# Side-chain replacements in a nanobody against a Roadblock/LAMTOR2 domain protein

The target is a Roadblock/LAMTOR2 domain-containing protein from Parabasalia.

Target sequence: MEENFQESLRSLERQAFVRYSTVVDKNGYSISSSGEATKATAAYVREVHNCAREIFPTEDSIKIVIEGTKNAVTIGEQNDFLVGIQVIKELY

Starting nanobody, numbered sequentially along the chain: EVKLVESGGGLVQPGGSLRLSCAASGSISSLYYVGWYRQTPGKQRDLVADINSGGSKYYGDSVKGRFTISRDNTKNTVYLQMNSLKPEDTAVYYCYGFDIRRGEYWGQGTQVTVSS

In silico complex, binder last:
């Protein structure tokens, strides 16, 4: 179950067009980040997931995709952490 | 909207203590993070300590055990108690807040100098 999510994350991180990645704890703090991620990025990742968890309170895991015209953000669960990744779509 | 004003900076000898205050003009309890960064000339601002909206605290490795952050929501004020100060703590200290909907707020900064 988590293997498919981790595989997707590793694929995105290999792409030249990743704007950021961040690993976020339950309190909204980033424990690891790369690229354009800031402290605000960690807060957004955690709070978007908090909202999704209220919609799906009993799902084993939640994956969130926010797709805009030029960018996409994926937020997934890894153990007790969240992983957020933003990519640029138009460069492909 | 929130305005942040720092006070309590100054000159202190190594091993001494200072207490910084940051008064907010808006509700400090609505901020997702509130706390302190510091900056030395020519370098980026470094996170010193903050408190999230749930009350959890974070400290940078170089200040853990020496600095204590606290918040008084009734006074809309956050405090940084700095003990066992070292010359390496010399910097401009900025109060920082983040509102999930409105973004970042920064104070004007207060100078802390640790020197004999």

All structures and binding outcomes here are computed predictions, with no experimental measurement behind them.

1. When you put I100V into the binder, predicted affinity for the target falls. In the starting design, Ile100 of CDR3 rests against the target's helical residues Ala43, Tyr44 and Glu47, and its backbone hydrogen-bonds to Tyr44. The variant cannot be placed reliably on the target. Valine is one carbon shorter, so it may not reach far enough to fill this patch.

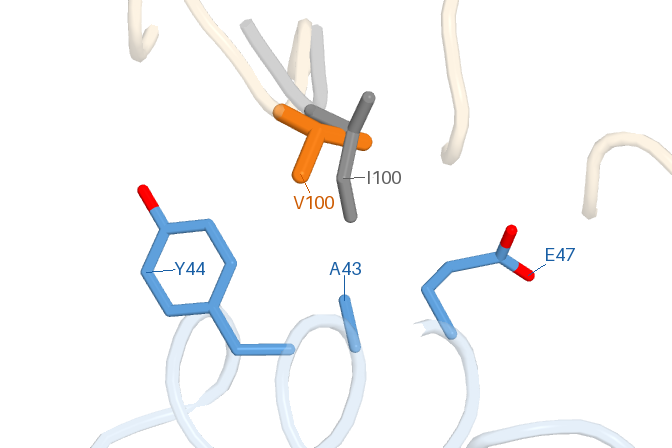
I100V beside target Ala43, Tyr44 and Glu47, with the old side chain gray, the new one orange and target residues blue. The close-ups each come from a single predicted structure, whose polar contacts are dashed; the text counts only contacts that most of the models share.

2. The Y33E variant's affinity is estimated to be far lower than that of the best design so far, still the starting nanobody. Tyr33 of CDR1 hydrogen-bonds to the backbone of target Gly28 and lies against Tyr29, Lys39 and Ala43. Glutamate could in principle pair with that lysine, but no dependable binding arrangement emerges. A charge apparently cannot stand in for the broad aromatic ring.

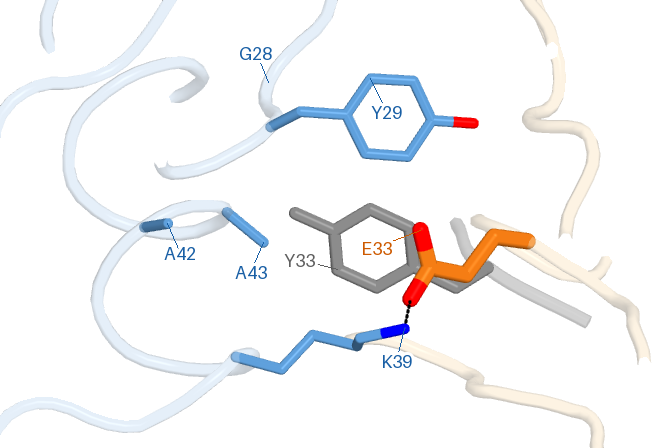
Y33E with target Gly28, Tyr29, Lys39, Ala42 and Ala43.

3. D50G probably leaves the binder holding the target much less tightly. Asp50 of CDR2 forms a salt bridge with target Lys39, and also touches and hydrogen-bonds to Tyr29. Glycine has no side chain to offer either partner, and the variant's position on the target is uncertain. The missing negative charge is a likely cause.

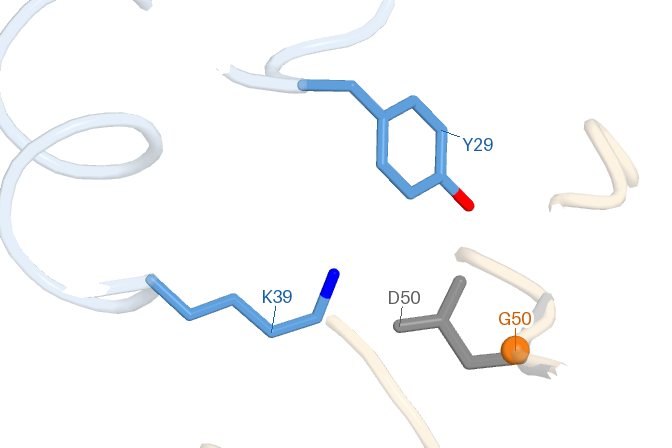
D50G laid onto the earlier design's pose, with target Tyr29 and Lys39.

4. For the D50F variant, computed binding is much weaker than for the best design so far. Phenylalanine might lie against target Tyr29, but it cannot reproduce aspartate's hydrogen bond or its salt bridge to Lys39. No trustworthy model of the complex results, suggesting that nonpolar bulk does not make up for the lost charge.

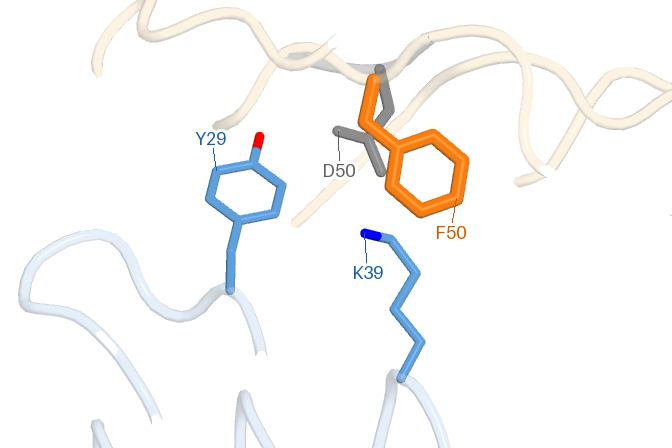
D50F superimposed on the earlier design's pose, near target Tyr29 and Lys39.

5. With D50R in the binder, predicted affinity drops sharply, and the binding geometry is unresolved. Arginine would put a long, positive side chain where aspartate paired with the target's positive Lys39. Repulsion may contribute, but glycine and phenylalanine also fare badly, so the simplest inference is that this position needs its acidic group.

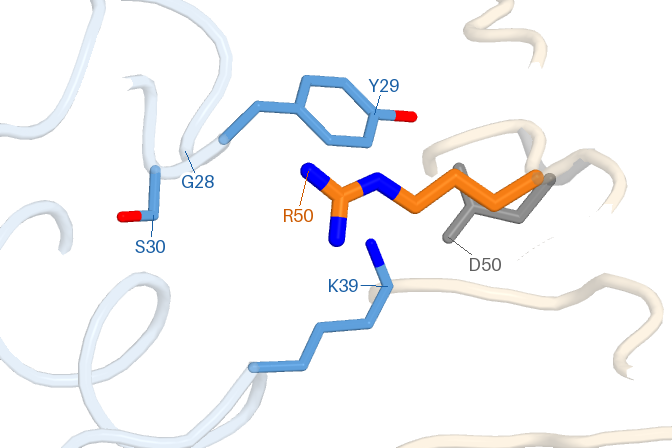
D50R overlaid on the earlier design's pose, with target Gly28, Tyr29, Ser30 and Lys39.

6. The F98V variant's affinity is estimated to be far below that of the best design so far. Phe98 of CDR3 covers target Ala40, Ala43 and Tyr44, a helical surface whose small alanines leave room for a flat ring. The variant has no well-defined placement. Valine is hydrophobic too, but is probably too small to span this surface.

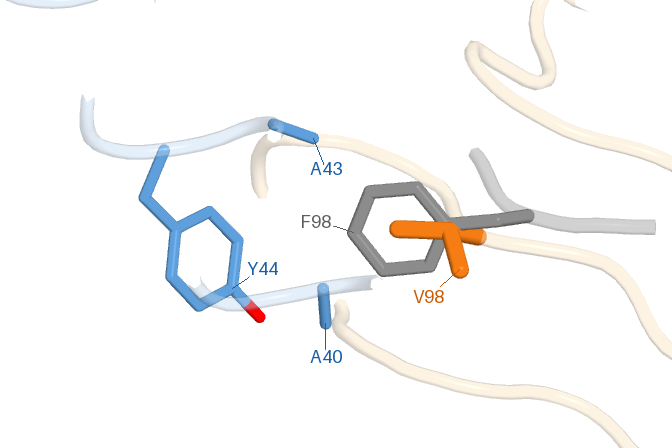
F98V next to target Ala40, Ala43 and Tyr44.

7. F98W probably leaves the binder gripping the target less tightly, though the predicted loss is smaller than with valine. Tryptophan keeps an aromatic face to offer target Ala40, Ala43 and Tyr44, yet its fit cannot be modelled with confidence. With both a smaller and a larger side chain doing worse, the site seems matched to phenylalanine's size and shape.

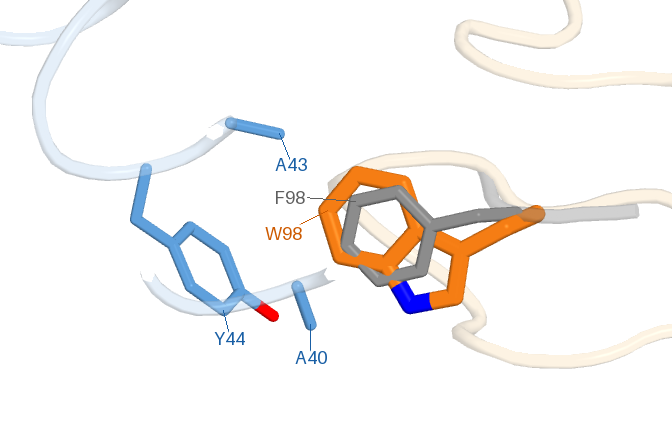
F98W alongside target Ala40, Ala43 and Tyr44.

8. For the Y33A variant, modelled binding is much weaker than for the best design so far. Alanine removes both the hydroxyl available to the target's Gly28 backbone and the ring that meets Tyr29, Lys39 and Ala43. No reliable complex is found. Together with Y33E, this suggests that the starting interface depends on tyrosine's bulk, its hydrogen bonding, or both.

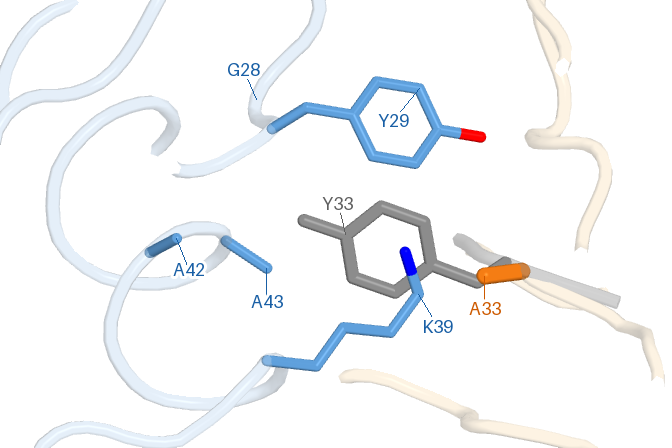
Y33A amid target Gly28, Tyr29, Lys39, Ala42 and Ala43.

9. When you put N52Y into the binder, predicted affinity rises sharply. Asn52 of CDR2 hydrogen-bonds to the backbone of target Asn27, touches Tyr29 and bonds to it through its own backbone. Tyr52 instead lies along the target's Asn27, Gly28 and Tyr29 loop and hydrogen-bonds to Lys39. Its neighbours adjust: binder Tyr32 gains a hydrogen bond to the Asn27 backbone, and binder Tyr58 gains bonds to Asp25 and Asn27. Binder Tyr33 gives up its contacts with Gly28, Tyr29 and Ala43. The benefit plausibly comes from a ring that covers the loop while its hydroxyl reaches the lysine, helped by these adjustments. This variant becomes the best design so far, and N52Y is carried forward.

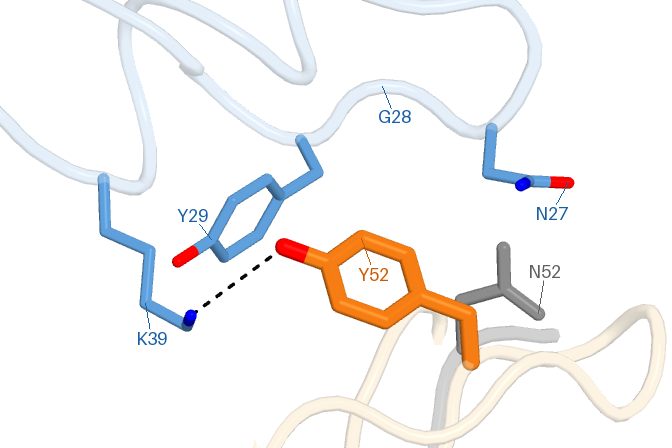
N52Y with target Asn27, Gly28, Tyr29 and Lys39.

10. The Y32F variant's affinity is estimated to be far lower than that of the best design so far. Tyr32 of CDR1 links the target's loop and helix, lying against Gly28, Ala43 and Glu47 and hydrogen-bonding to Glu47 and the Asn27 backbone. Phenylalanine lacks only the hydroxyl, yet the variant finds no convincing placement. That points to an important role for the polar tip.

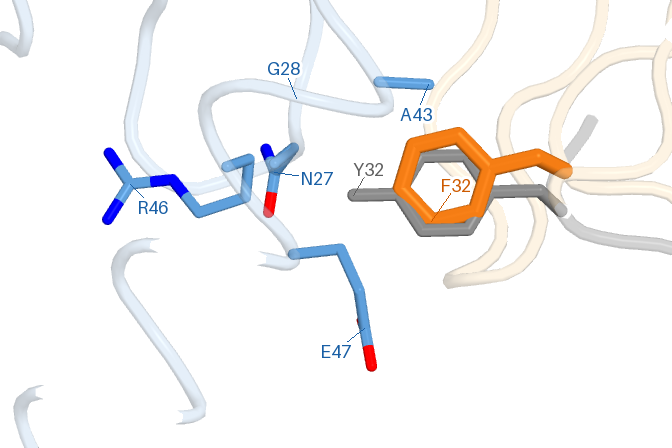
Y32F among target Asn27, Gly28, Ala43, Arg46 and Glu47.

11. Y58S probably leaves the binder attached much less tightly. Tyr58 of CDR2 rests on target Tyr29 and hydrogen-bonds to Asp25 and Asn27. How the variant would sit on the target is unclear. Serine keeps a hydroxyl, but it is likely too short to reach those partners, and it has no ring to lay against Tyr29.

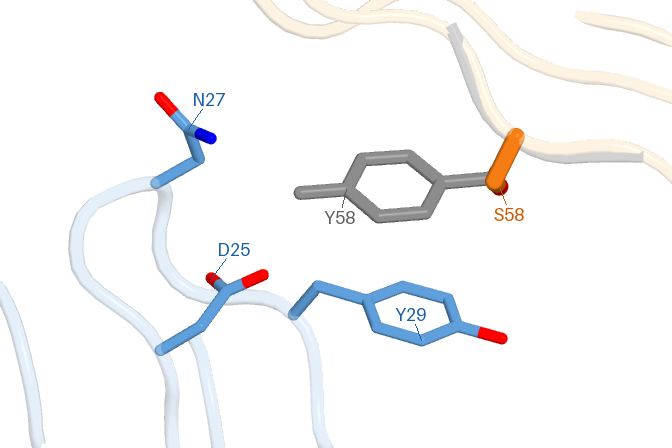
Y58S laid onto the earlier design's pose, with target Asp25, Asn27 and Tyr29.

12. For the S56G variant, computed binding is stronger than for the best design so far. Ser56 of CDR2 hydrogen-bonds to target Asn27, whereas Gly56 only grazes it, so the contacts do not explain the gain. Glycine's backbone freedom might help the loop settle, but that is conjecture. S56G is carried forward with N52Y as the new best design so far.

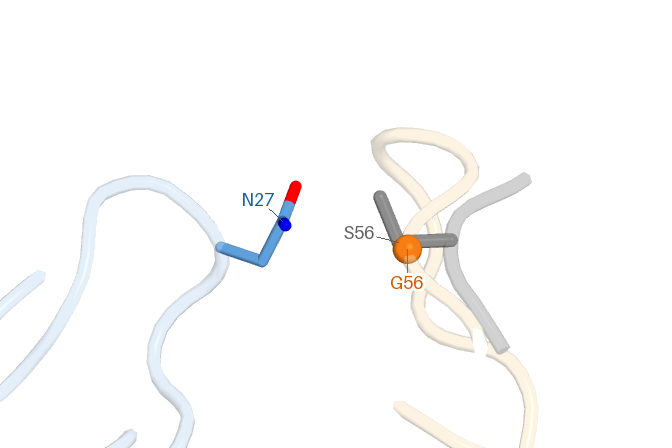
S56G beside target Asn27.

13. With Y32K in the binder, predicted affinity falls steeply. Lysine could in theory form a salt bridge with target Glu47, but the modelling yields no dependable complex. A flexible, charged chain seems a poor substitute for tyrosine, which combines a flat surface over Gly28 and Ala43 with hydrogen bonding to Asn27 and Glu47.

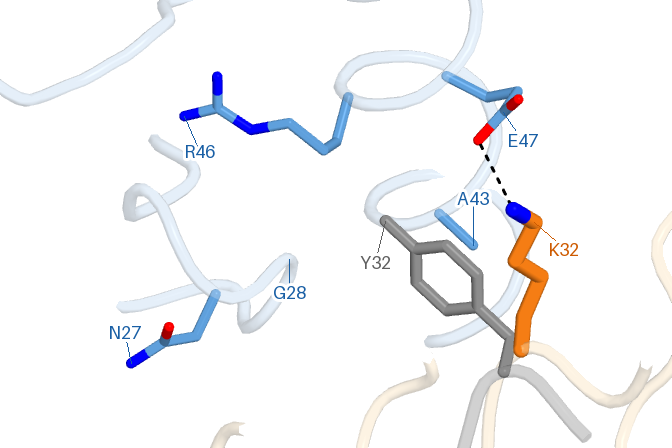
Y32K near target Asn27, Gly28, Ala43, Arg46 and Glu47.

14. The Y58R variant's affinity is estimated to be far below that of the best design so far. Arg58 still lies against target Tyr29, but tyrosine's hydrogen bonds to Asp25 and Asn27 are gone, and the binder shifts on the target. Binder Tyr33 now touches Tyr29 and bonds to the Gly28 and Tyr29 backbones. Meanwhile, binder Asp50 loses its salt bridge to Lys39, Tyr32 its bond to Asn27, and Tyr52 its contact with Gly28. Taken with Y58S, this suggests that a hydroxyl held out on a rigid ring helps keep the wider interface aligned.

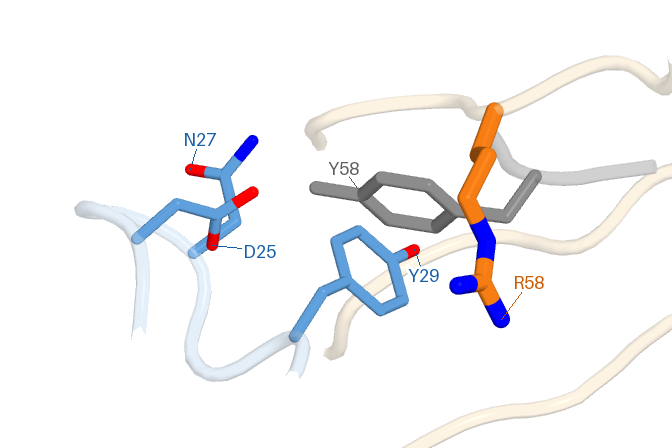
Y58R with target Asp25, Asn27 and Tyr29.

15. Y32N probably leaves the binder holding the target far less tightly, and its placement is doubtful. Asparagine can form hydrogen bonds, but may be too short to link target Asn27 and Glu47 as tyrosine does. Since a plain ring, a positive charge and a small amide all fare badly, position 32 appears to need the ring and hydroxyl together.

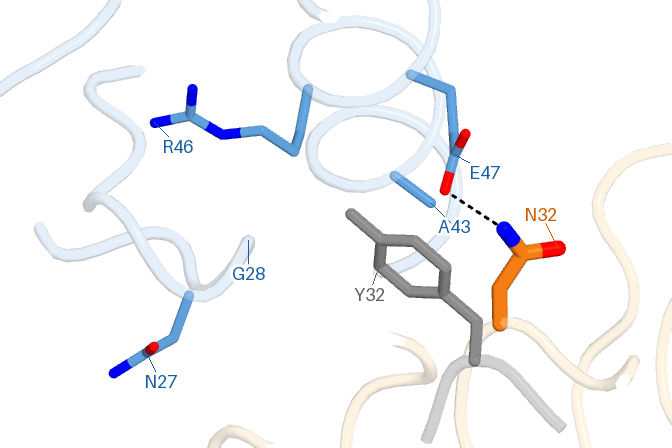
Y32N alongside target Asn27, Gly28, Ala43, Arg46 and Glu47.

16. For the Y52L variant, modelled binding is much weaker than for the best design so far, and no clear bound arrangement appears. Leucine has neither tyrosine's flat face for target Asn27, Gly28 and Tyr29 nor its hydroxyl for Lys39. As tyrosine also outperforms the original asparagine, its advantage seems to lie in combining reach, surface and polarity.

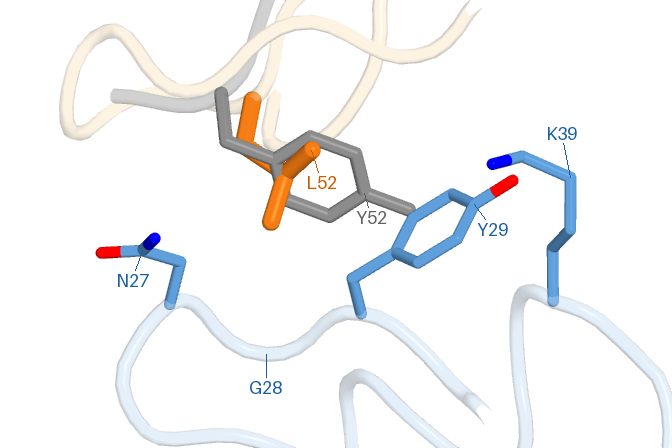
Y52L next to target Asn27, Gly28, Tyr29 and Lys39.

The best design overall is N52Y/S56G. It is predicted to bind far more strongly than the starting nanobody, although its modelled interface is only moderately certain.

Final sequence: EVKLVESGGGLVQPGGSLRLSCAASGSISSLYYVGWYRQTPGKQRDLVADIYSGGGKYYGDSVKGRFTISRDNTKNTVYLQMNSLKPEDTAVYYCYGFDIRRGEYWGQGTQVTVSS

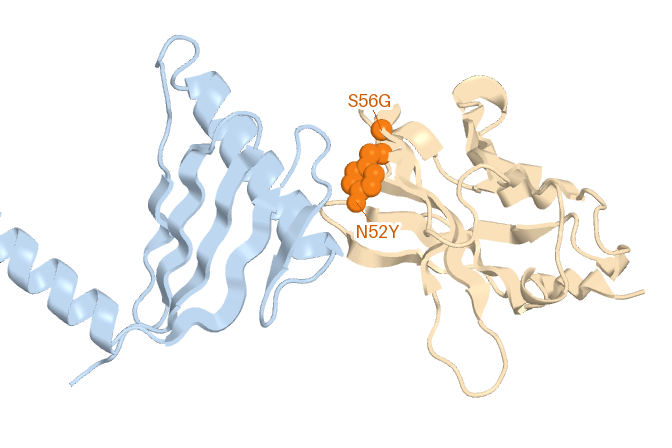
The whole final complex, with the target pale blue, the binder pale orange and the positions changed by N52Y/S56G shown as orange spheres.

On the target's loop, from Asp25 to Tyr29, the predictions favor tyrosines that supply both a flat surface and hydrogen bonds. Binder Tyr58 engages Asp25, Asn27 and Tyr29, Tyr52 covers the loop and reaches Lys39, and Tyr32 connects the loop to Glu47 on the helix. At binder position 56, glycine is preferred to serine despite making little contact.

Around target Lys39, they favor a negative partner, binder Asp50, flanked by tyrosines. Binder Tyr33 lies against the lysine, though its replacements were tested only before N52Y. Binder Tyr96 touches and hydrogen-bonds to it, but was never varied. On the helical patch of target Ala40, Ala43 and Tyr44, they favor closely fitted hydrophobic side chains, with phenylalanine at binder position 98 and isoleucine at 100.

The changes to avoid, by these predictions, are removing or reversing the charge at binder position 50, shrinking 98 or 100, enlarging 98, and trading the tyrosines at 32, 33, 52 or 58 for side chains that lack the ring or the hydroxyl, even when a nearby target charge makes a new salt bridge look attractive.